Interviewer: The target is a DUF1876 domain-containing protein from Mycobacterium: MTNTITPPADARRVYPWEFDSTGRSRWFDGSACTAGPATMTITGRQYDDGTVLRGVTLQLGDAELLDADEARCLAGVLLAAAGELDRLTPSPGTDRR

The starting minibinder is: SEARAFLDKAWAVLDYLQENVDKYSNKEAIENTIFLLKQTIRQLKAVAEEKGEDDPEYQKLMKDFEKLMKKLMKLLMAN

Co-folded model of the target and the binder:
Amino acid sequence: MTNTITPPADARRVYPWEFDSTGRSRWFDGSACTAGPATMTITGRQYDDGTVLRGVTLQLGDAELLDADEARCLAGVLLAAAGELDRLTPSPGTDRR
Amino acid sequence: SEARAFLDKAWAVLDYLQENVDKYSNKEAIENTIFLLKQTIRQLKAVAEEKGEDDPEYQKLMKDFEKLMKKLMKLLMAN
């Protein structure tokens, strides 16, 4: 059967399907944000069974040293990205609390 | 294209390094850098197809790729 799986709704750019030992999957980029020299991208991987895994990809560029304001900005953006991941990734079946 | 052929060769080198990464004491830093390089190559190929290799986004991504390659070489030399 032809693969008719639609890209995740949050995908801004979808890359070609790739094969590995676990089967067929494709990477995609979600939202991206910068904090000074740092670039943060929600990065996901969609498998042909419909499973989607998401994370945050962080690139610091040439930065080896951040000042306090840059560090605070990065922390804020990371917290926002974590919140976005939580919203995009439903909790496991039961709430522990 | 020559750019595409360059990226394909870079990808093959990254695969080779990934297969041999256990030889390095700083393997996690190397693996993370390889991952970022592969993501950048995926992005470069997509932008080339969508917008062309002369597009400013492609040029920016190529600069990012070069920076990551320099980081990788530094990590490899650090043992």
């Amino acid at each position: 059967m032809t693969n008719t799986i639609t890209p995740p709704a949050d995908a801004r750019r979808v890359y070609p399907w790739e094969f590995d030992s676990t089967g067929r999957s494709r990477w995609f980029d979600g939202s991206a944000c910068t904090a000074g020299p740092a670039t943060m991208t929600i990065t996901g991987r969609q498998y042909d069974d419909g499973t989607v895994l998401r994370g945050v990809t962080l690139q610091l560029g040439d930065a080896e040293l951040l000042d306090a304001d840059e560090a605070r900005c990065l922390a804020g953006v990371l917290l926002a990205a974590a919140g976005e991941l939580d919203r995009l990734t439903p909790s496991p079946g039961t709430d522990r609390r | 294209s020559e750019a595409r052929a360059f990226l394909d060769k870079a990808w093959a080198v990254l695969d080779y390094l990934q297969e041999n990464v256990d030889k390095y004491s700083n393997k996690e830093a190397i693996e993370n850098t390889i991952f970022l390089l592969k993501q950048t190559i995926r992005q470069l190929k997509a932008v080339a197809e969508e917008k062309g290799e002369d597009d400013p986004e492609y040029q920016k991504l190529m600069k990012d790729f070069e920076k990551l390659m320099k980081k990788l070489m530094k990590l490899l030399m650090a043992n």

Designer: Every structure and binding outcome here is a prediction from a modeled interface, not a measurement.

Interviewer: Round one tries F35Y, L36V, R42S and E57K. What do the original residues touch?

Designer: On the target, F35 contacts W27, L36 meets Q59, R42 lies against Y15 and W27 while pairing with E18, and E57 pairs with R13. Predicted affinity falls sharply, and no reliable pose emerges. Removing the salt bridges and putting lysine near target R13 may both contribute. The starting design remains our reference.

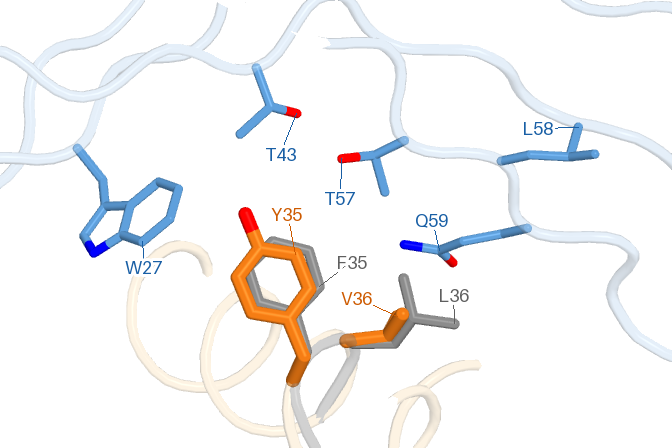
L36V and F35Y overlaid on the reference pose near target W27 and Q59, with old side chains gray, new ones orange and target residues blue. Here and below, any dashes link polar atoms that lie close in one sampled model; some don't hold up in repeat predictions, and the text doesn't count them.

Interviewer: What about E19D, with no steady target contact, plus F35Y, beside target W27?

Designer: The pair is predicted to be tolerated, and the reference stands. Y35 keeps W27 and adds packing and a hydrogen bond with target T57, without an evident net gain.

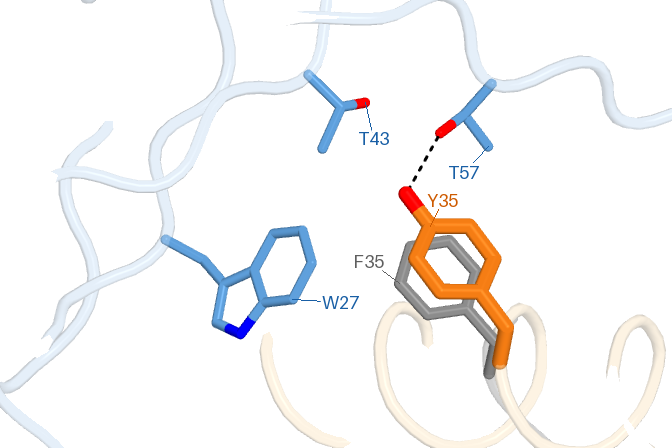
F35Y with target W27, T43 and T57.

Interviewer: And F35Y with K67N, replacing the lysine that forms a salt bridge with target D62?

Designer: Computed binding goes down. Y35 makes the same contacts as before, but N67 only grazes target G61 and D62. The shorter, neutral asparagine gives up the salt bridge, the likelier cause.

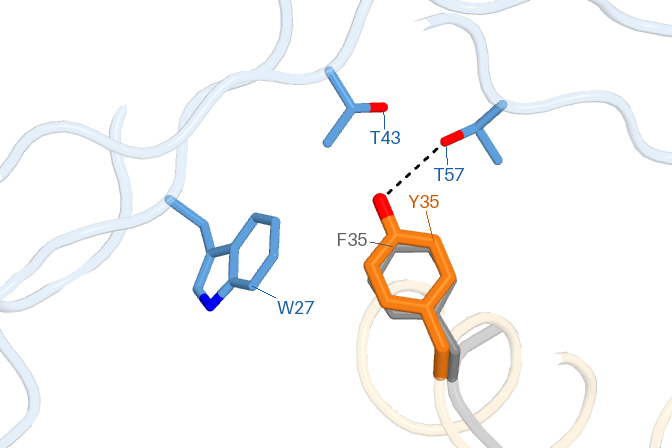
F35Y beside target W27 and T57.

Interviewer: Next come L36I, Q39M, T40Y and R42Q.

Designer: L36 contacts target Q59, T40 brushes it, Q39 rests on target W27, and R42 spans target Y15, W27 and E18. The set is predicted to destabilize the complex severely, leaving its geometry uncertain. Glutamine cannot replace arginine's charge, though any of these mutations could matter.

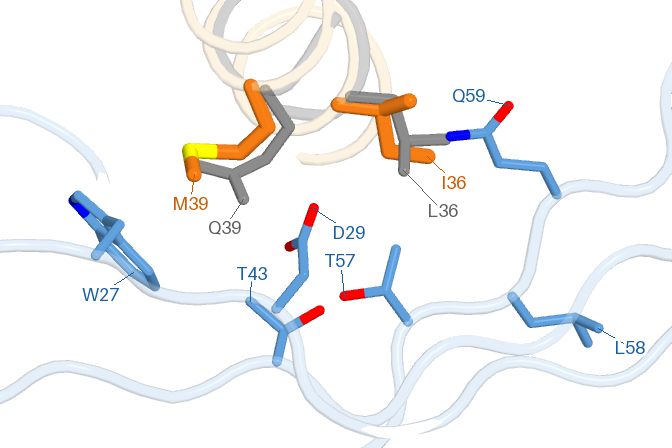
L36I and Q39M overlaid on the reference pose near target W27 and Q59.

Interviewer: How do Q39L, Q43L, K67E and L68H fare?

Designer: On the target, Q39 touches W27, Q43 meets Y15 and hydrogen-bonds to D29, K67 pairs with D62, and L68 skims Q59. Predicted affinity falls steeply, with no dependable pose. Leucine cannot make that hydrogen bond, and E67 could repel D62.

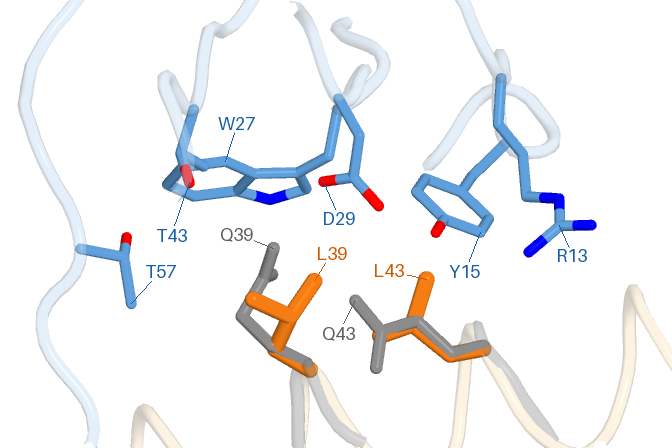
Q39L and Q43L overlaid on the reference pose near target Y15, W27 and D29.

Interviewer: Take L36Y, Q39L, A46R and E57L.

Designer: The originals contact target Q59, W27, Y15 and R13, respectively. This is predicted to be very damaging, and the binder's placement is unresolved. Adding a positive charge while removing R13's partner E57 plausibly hurts.

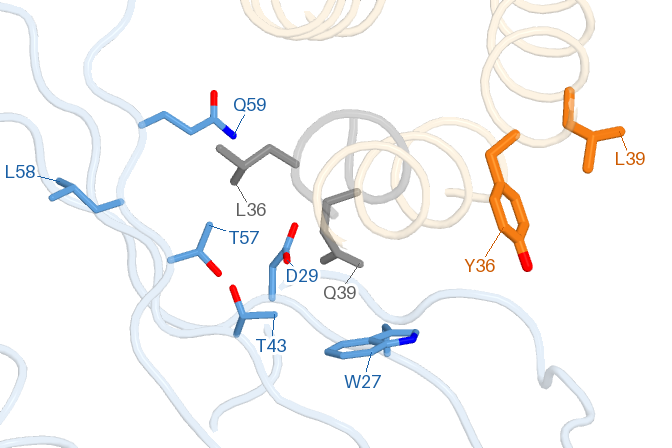
Q39L and L36Y overlaid on the reference pose near target W27 and Q59.

Interviewer: What happens with R42F, E50D, E57W and L68M?

Designer: R42 pairs with target E18, both glutamates pair with target R13, and L68 lightly touches target Q59. Computed binding goes far down, without a trustworthy pose. Aromatic rings cannot supply salt bridges, and aspartate has less reach than glutamate, so charge pairing probably suffers.

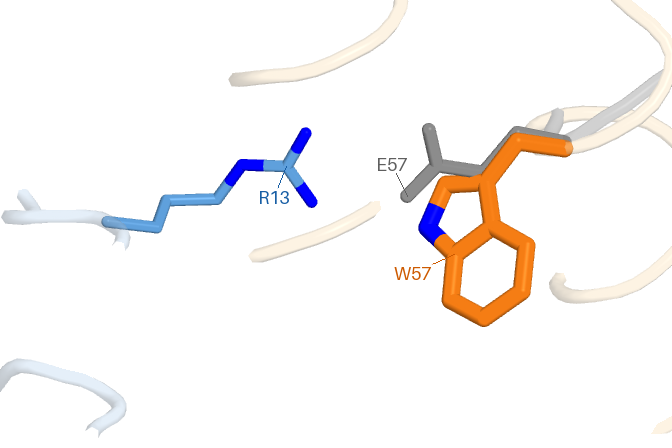
E57W overlaid on the reference pose beside target R13.

Interviewer: Then F35Y, L36F, A46P and K67N?

Designer: Those positions meet target W27, Q59, Y15 and D62, in that order. Together the mutations are predicted to impair binding badly, and no clear pose forms. Proline may distort the binder's second helix, compounding the loss of K67's charge.

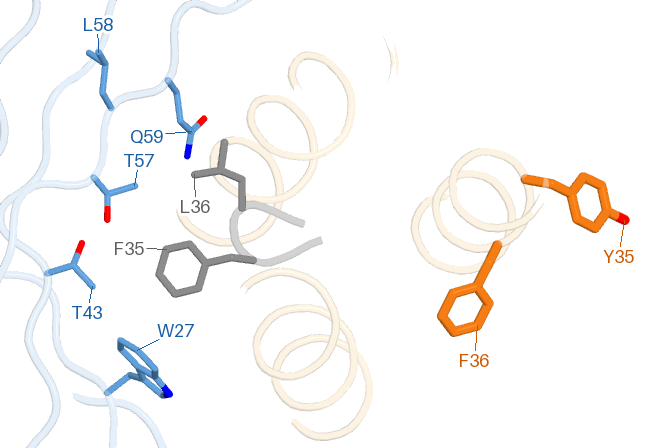
L36F and F35Y overlaid on the reference pose near target W27 and Q59.

Interviewer: Consider A46D and V47Q, where the alanine sits against target Y15 and the valine grazes target R13.

Designer: Predicted affinity falls a long way, with no credible pose. Pressing a carboxylate against an aromatic ring may be costly, but the glutamine could share the blame.

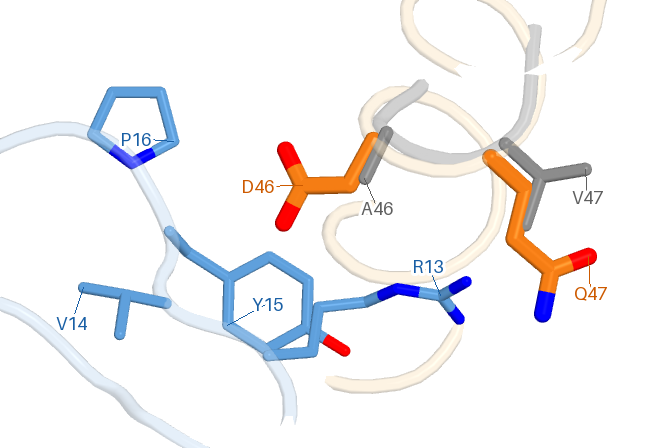
A46D and V47Q overlaid on the reference pose near target R13 and Y15.

Interviewer: How about F35Y, Q39F, R42Y and E50D?

Designer: The first three positions all contact target W27, with R42 also reaching target Y15 and E18, while E50 pairs with target R13. The combination is predicted to destabilize the complex greatly. The pose is uncertain, so ring crowding and lost charge are only possible explanations.

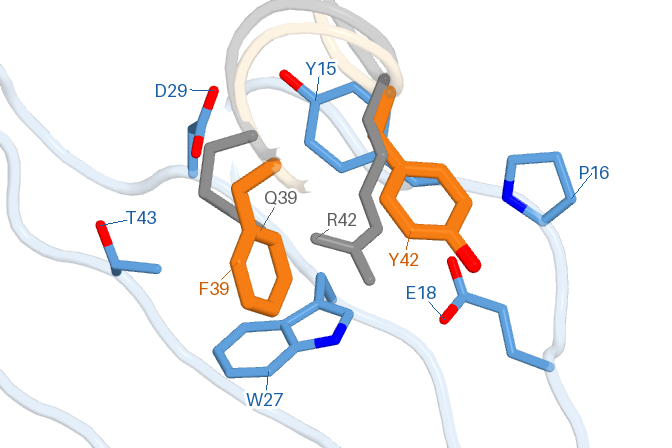
Q39F and R42Y overlaid on the reference pose near target Y15, E18 and W27.

Interviewer: And N32R, F35A, V47A and E50S?

Designer: N32 has no steady partner, F35 lies on target W27, V47 brushes target R13, and E50 pairs with it. Computed binding goes down heavily, leaving no convincing pose. The smaller side chains presumably sacrifice both packing and charge attraction.

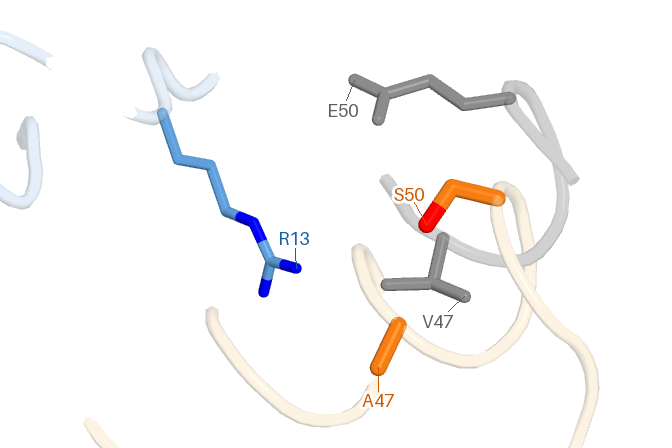
E50S and V47A beside target R13.

Interviewer: E50G and E57F replace both glutamates paired with target R13. What follows?

Designer: They are predicted to be highly damaging, and the binder finds no reliable position. R13 probably needs an acidic partner, although glycine may also loosen the helix.

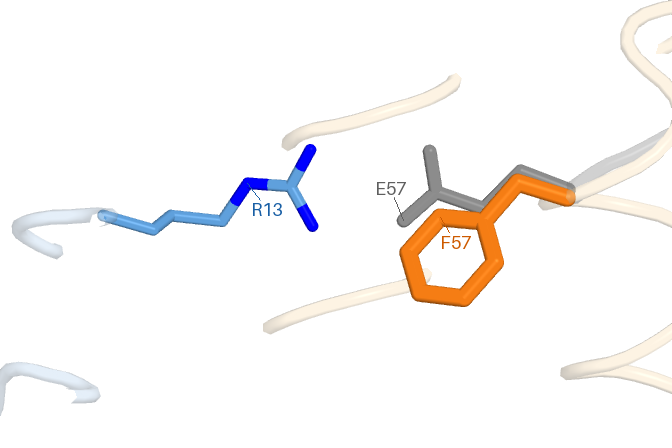
E57F overlaid on the reference pose beside target R13.

Interviewer: What of Q39Y and R42H?

Designer: Both originals lie against target W27, and R42 also engages target Y15 and E18. Predicted affinity again falls sharply, with the pose unresolved. Histidine is shorter than arginine and mostly neutral, so it may fail to hold E18, while tyrosine could crowd W27.

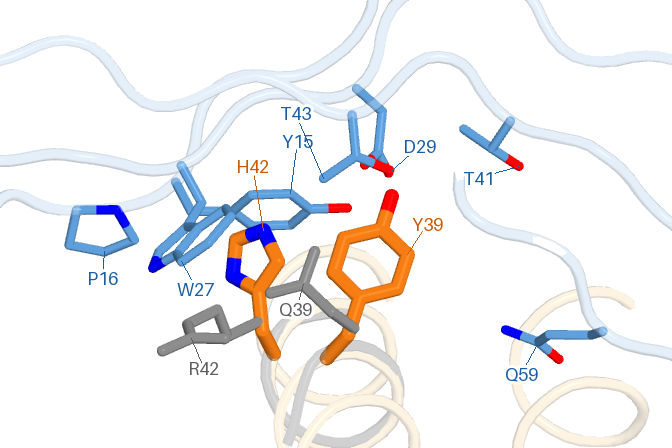
Q39Y and R42H overlaid on the reference pose near target Y15 and W27.

Interviewer: Now A46Y, at the contact with target Y15, and A48G, which has no steady partner.

Designer: The pair is predicted to improve binding and becomes the reference. Y46 packs against target R13 and Y15, while G48 makes no lasting contact. The ring's broad surface probably helps, though it isn't tested alone. Meanwhile, binder L36 loses target Q59, Q43 loses its packing against Y15, and E50 loses its salt bridge to R13.

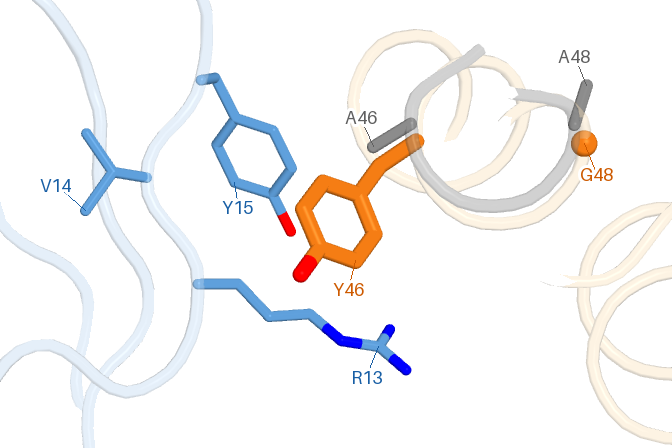
A46Y and A48G with target R13, V14 and Y15.

Interviewer: On that reference, what do Q43M, V47R, E57K and K60Y do?

Designer: Q43 hydrogen-bonds to target D29, V47 skims target R13, E57 pairs with it, and K60 has no steady contact. They are predicted to impair binding severely, with no dependable pose, so none is kept. The new positive charges may repel R13, which also loses its remaining acidic partner.

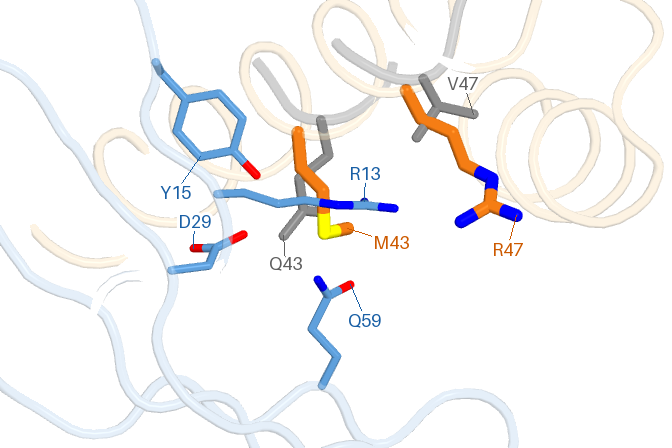
Q43M and V47R overlaid on the reference pose near target R13, Y15 and D29.

Interviewer: And F35Y, Q43K, L68M and M73K?

Designer: F35 contacts target W27, Q43 bonds to target D29, L68 grazes target Q59, and M73 has no steady partner. Predicted affinity rises, and all four enter the reference. Y35 adds packing and a hydrogen bond with target T57, K43 trades the D29 bond for packing on target Y15, and L36 regains Q59. M68 still only grazes Q59, and K73 makes no steady contact. The added packing may help, but no single mutation can take the credit.

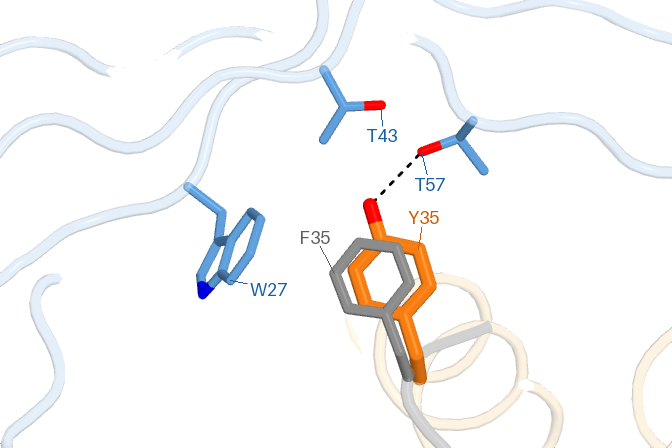
F35Y with target W27, T43 and T57.

Interviewer: What about K67R, at the salt bridge with target D62, and M68E, at the light contact with target Q59?

Designer: Computed binding is essentially unchanged, so the reference stays. R67 keeps the salt bridge and adds packing and a backbone hydrogen bond with target G61. E68 has no steady contact, while K43 gains a salt bridge with target D29. These contacts don't explain the lack of gain.

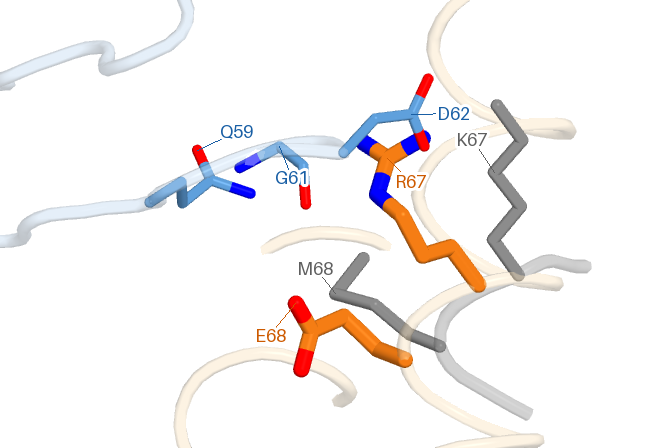
K67R and M68E with target Q59, G61 and D62.

Interviewer: Which design comes out best?

Designer: The one from round sixteen, carrying F35Y, Q43K, A46Y, A48G, L68M and M73K. Its predicted binding is far better than the start's, and its modeled interface is confident: SEARAFLDKAWAVLDYLQENVDKYSNKEAIENTIYLLKQTIRKLKYVGEEKGEDDPEYQKLMKDFEKMMKKLKKLLMAN

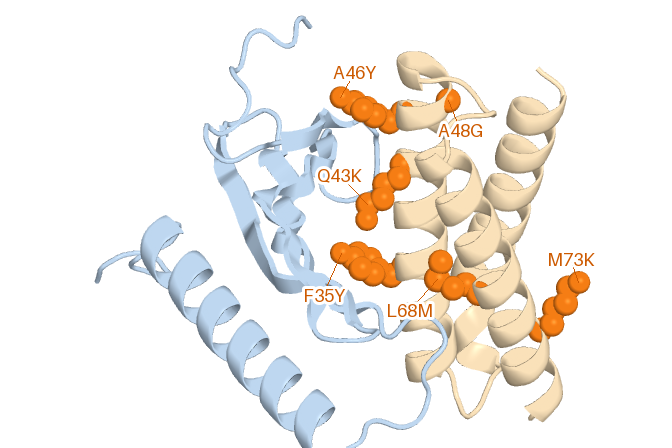
The final complex, with the target pale blue, the binder pale orange and side chains differing from the start as orange spheres.

Interviewer: So what does this target want from a binder?

Designer: The predictions favor packing from the second helix, flanked by complementary charges. Tyrosine at binder position 35 covers target W27 and bonds to T57, while tyrosine at 46 covers target R13 and Y15. Binder L36 meets target Q59, and the long side chain of K43 lies against Y15.

For charge, they favor arginine at 42 for target E18, glutamate at 57 for target R13, and lysine or arginine at 67 for target D62. They disfavor removing those charges, adding positive ones around R13, or putting proline or aspartate at 46. Those warnings come from combined mutations, so each is an inference.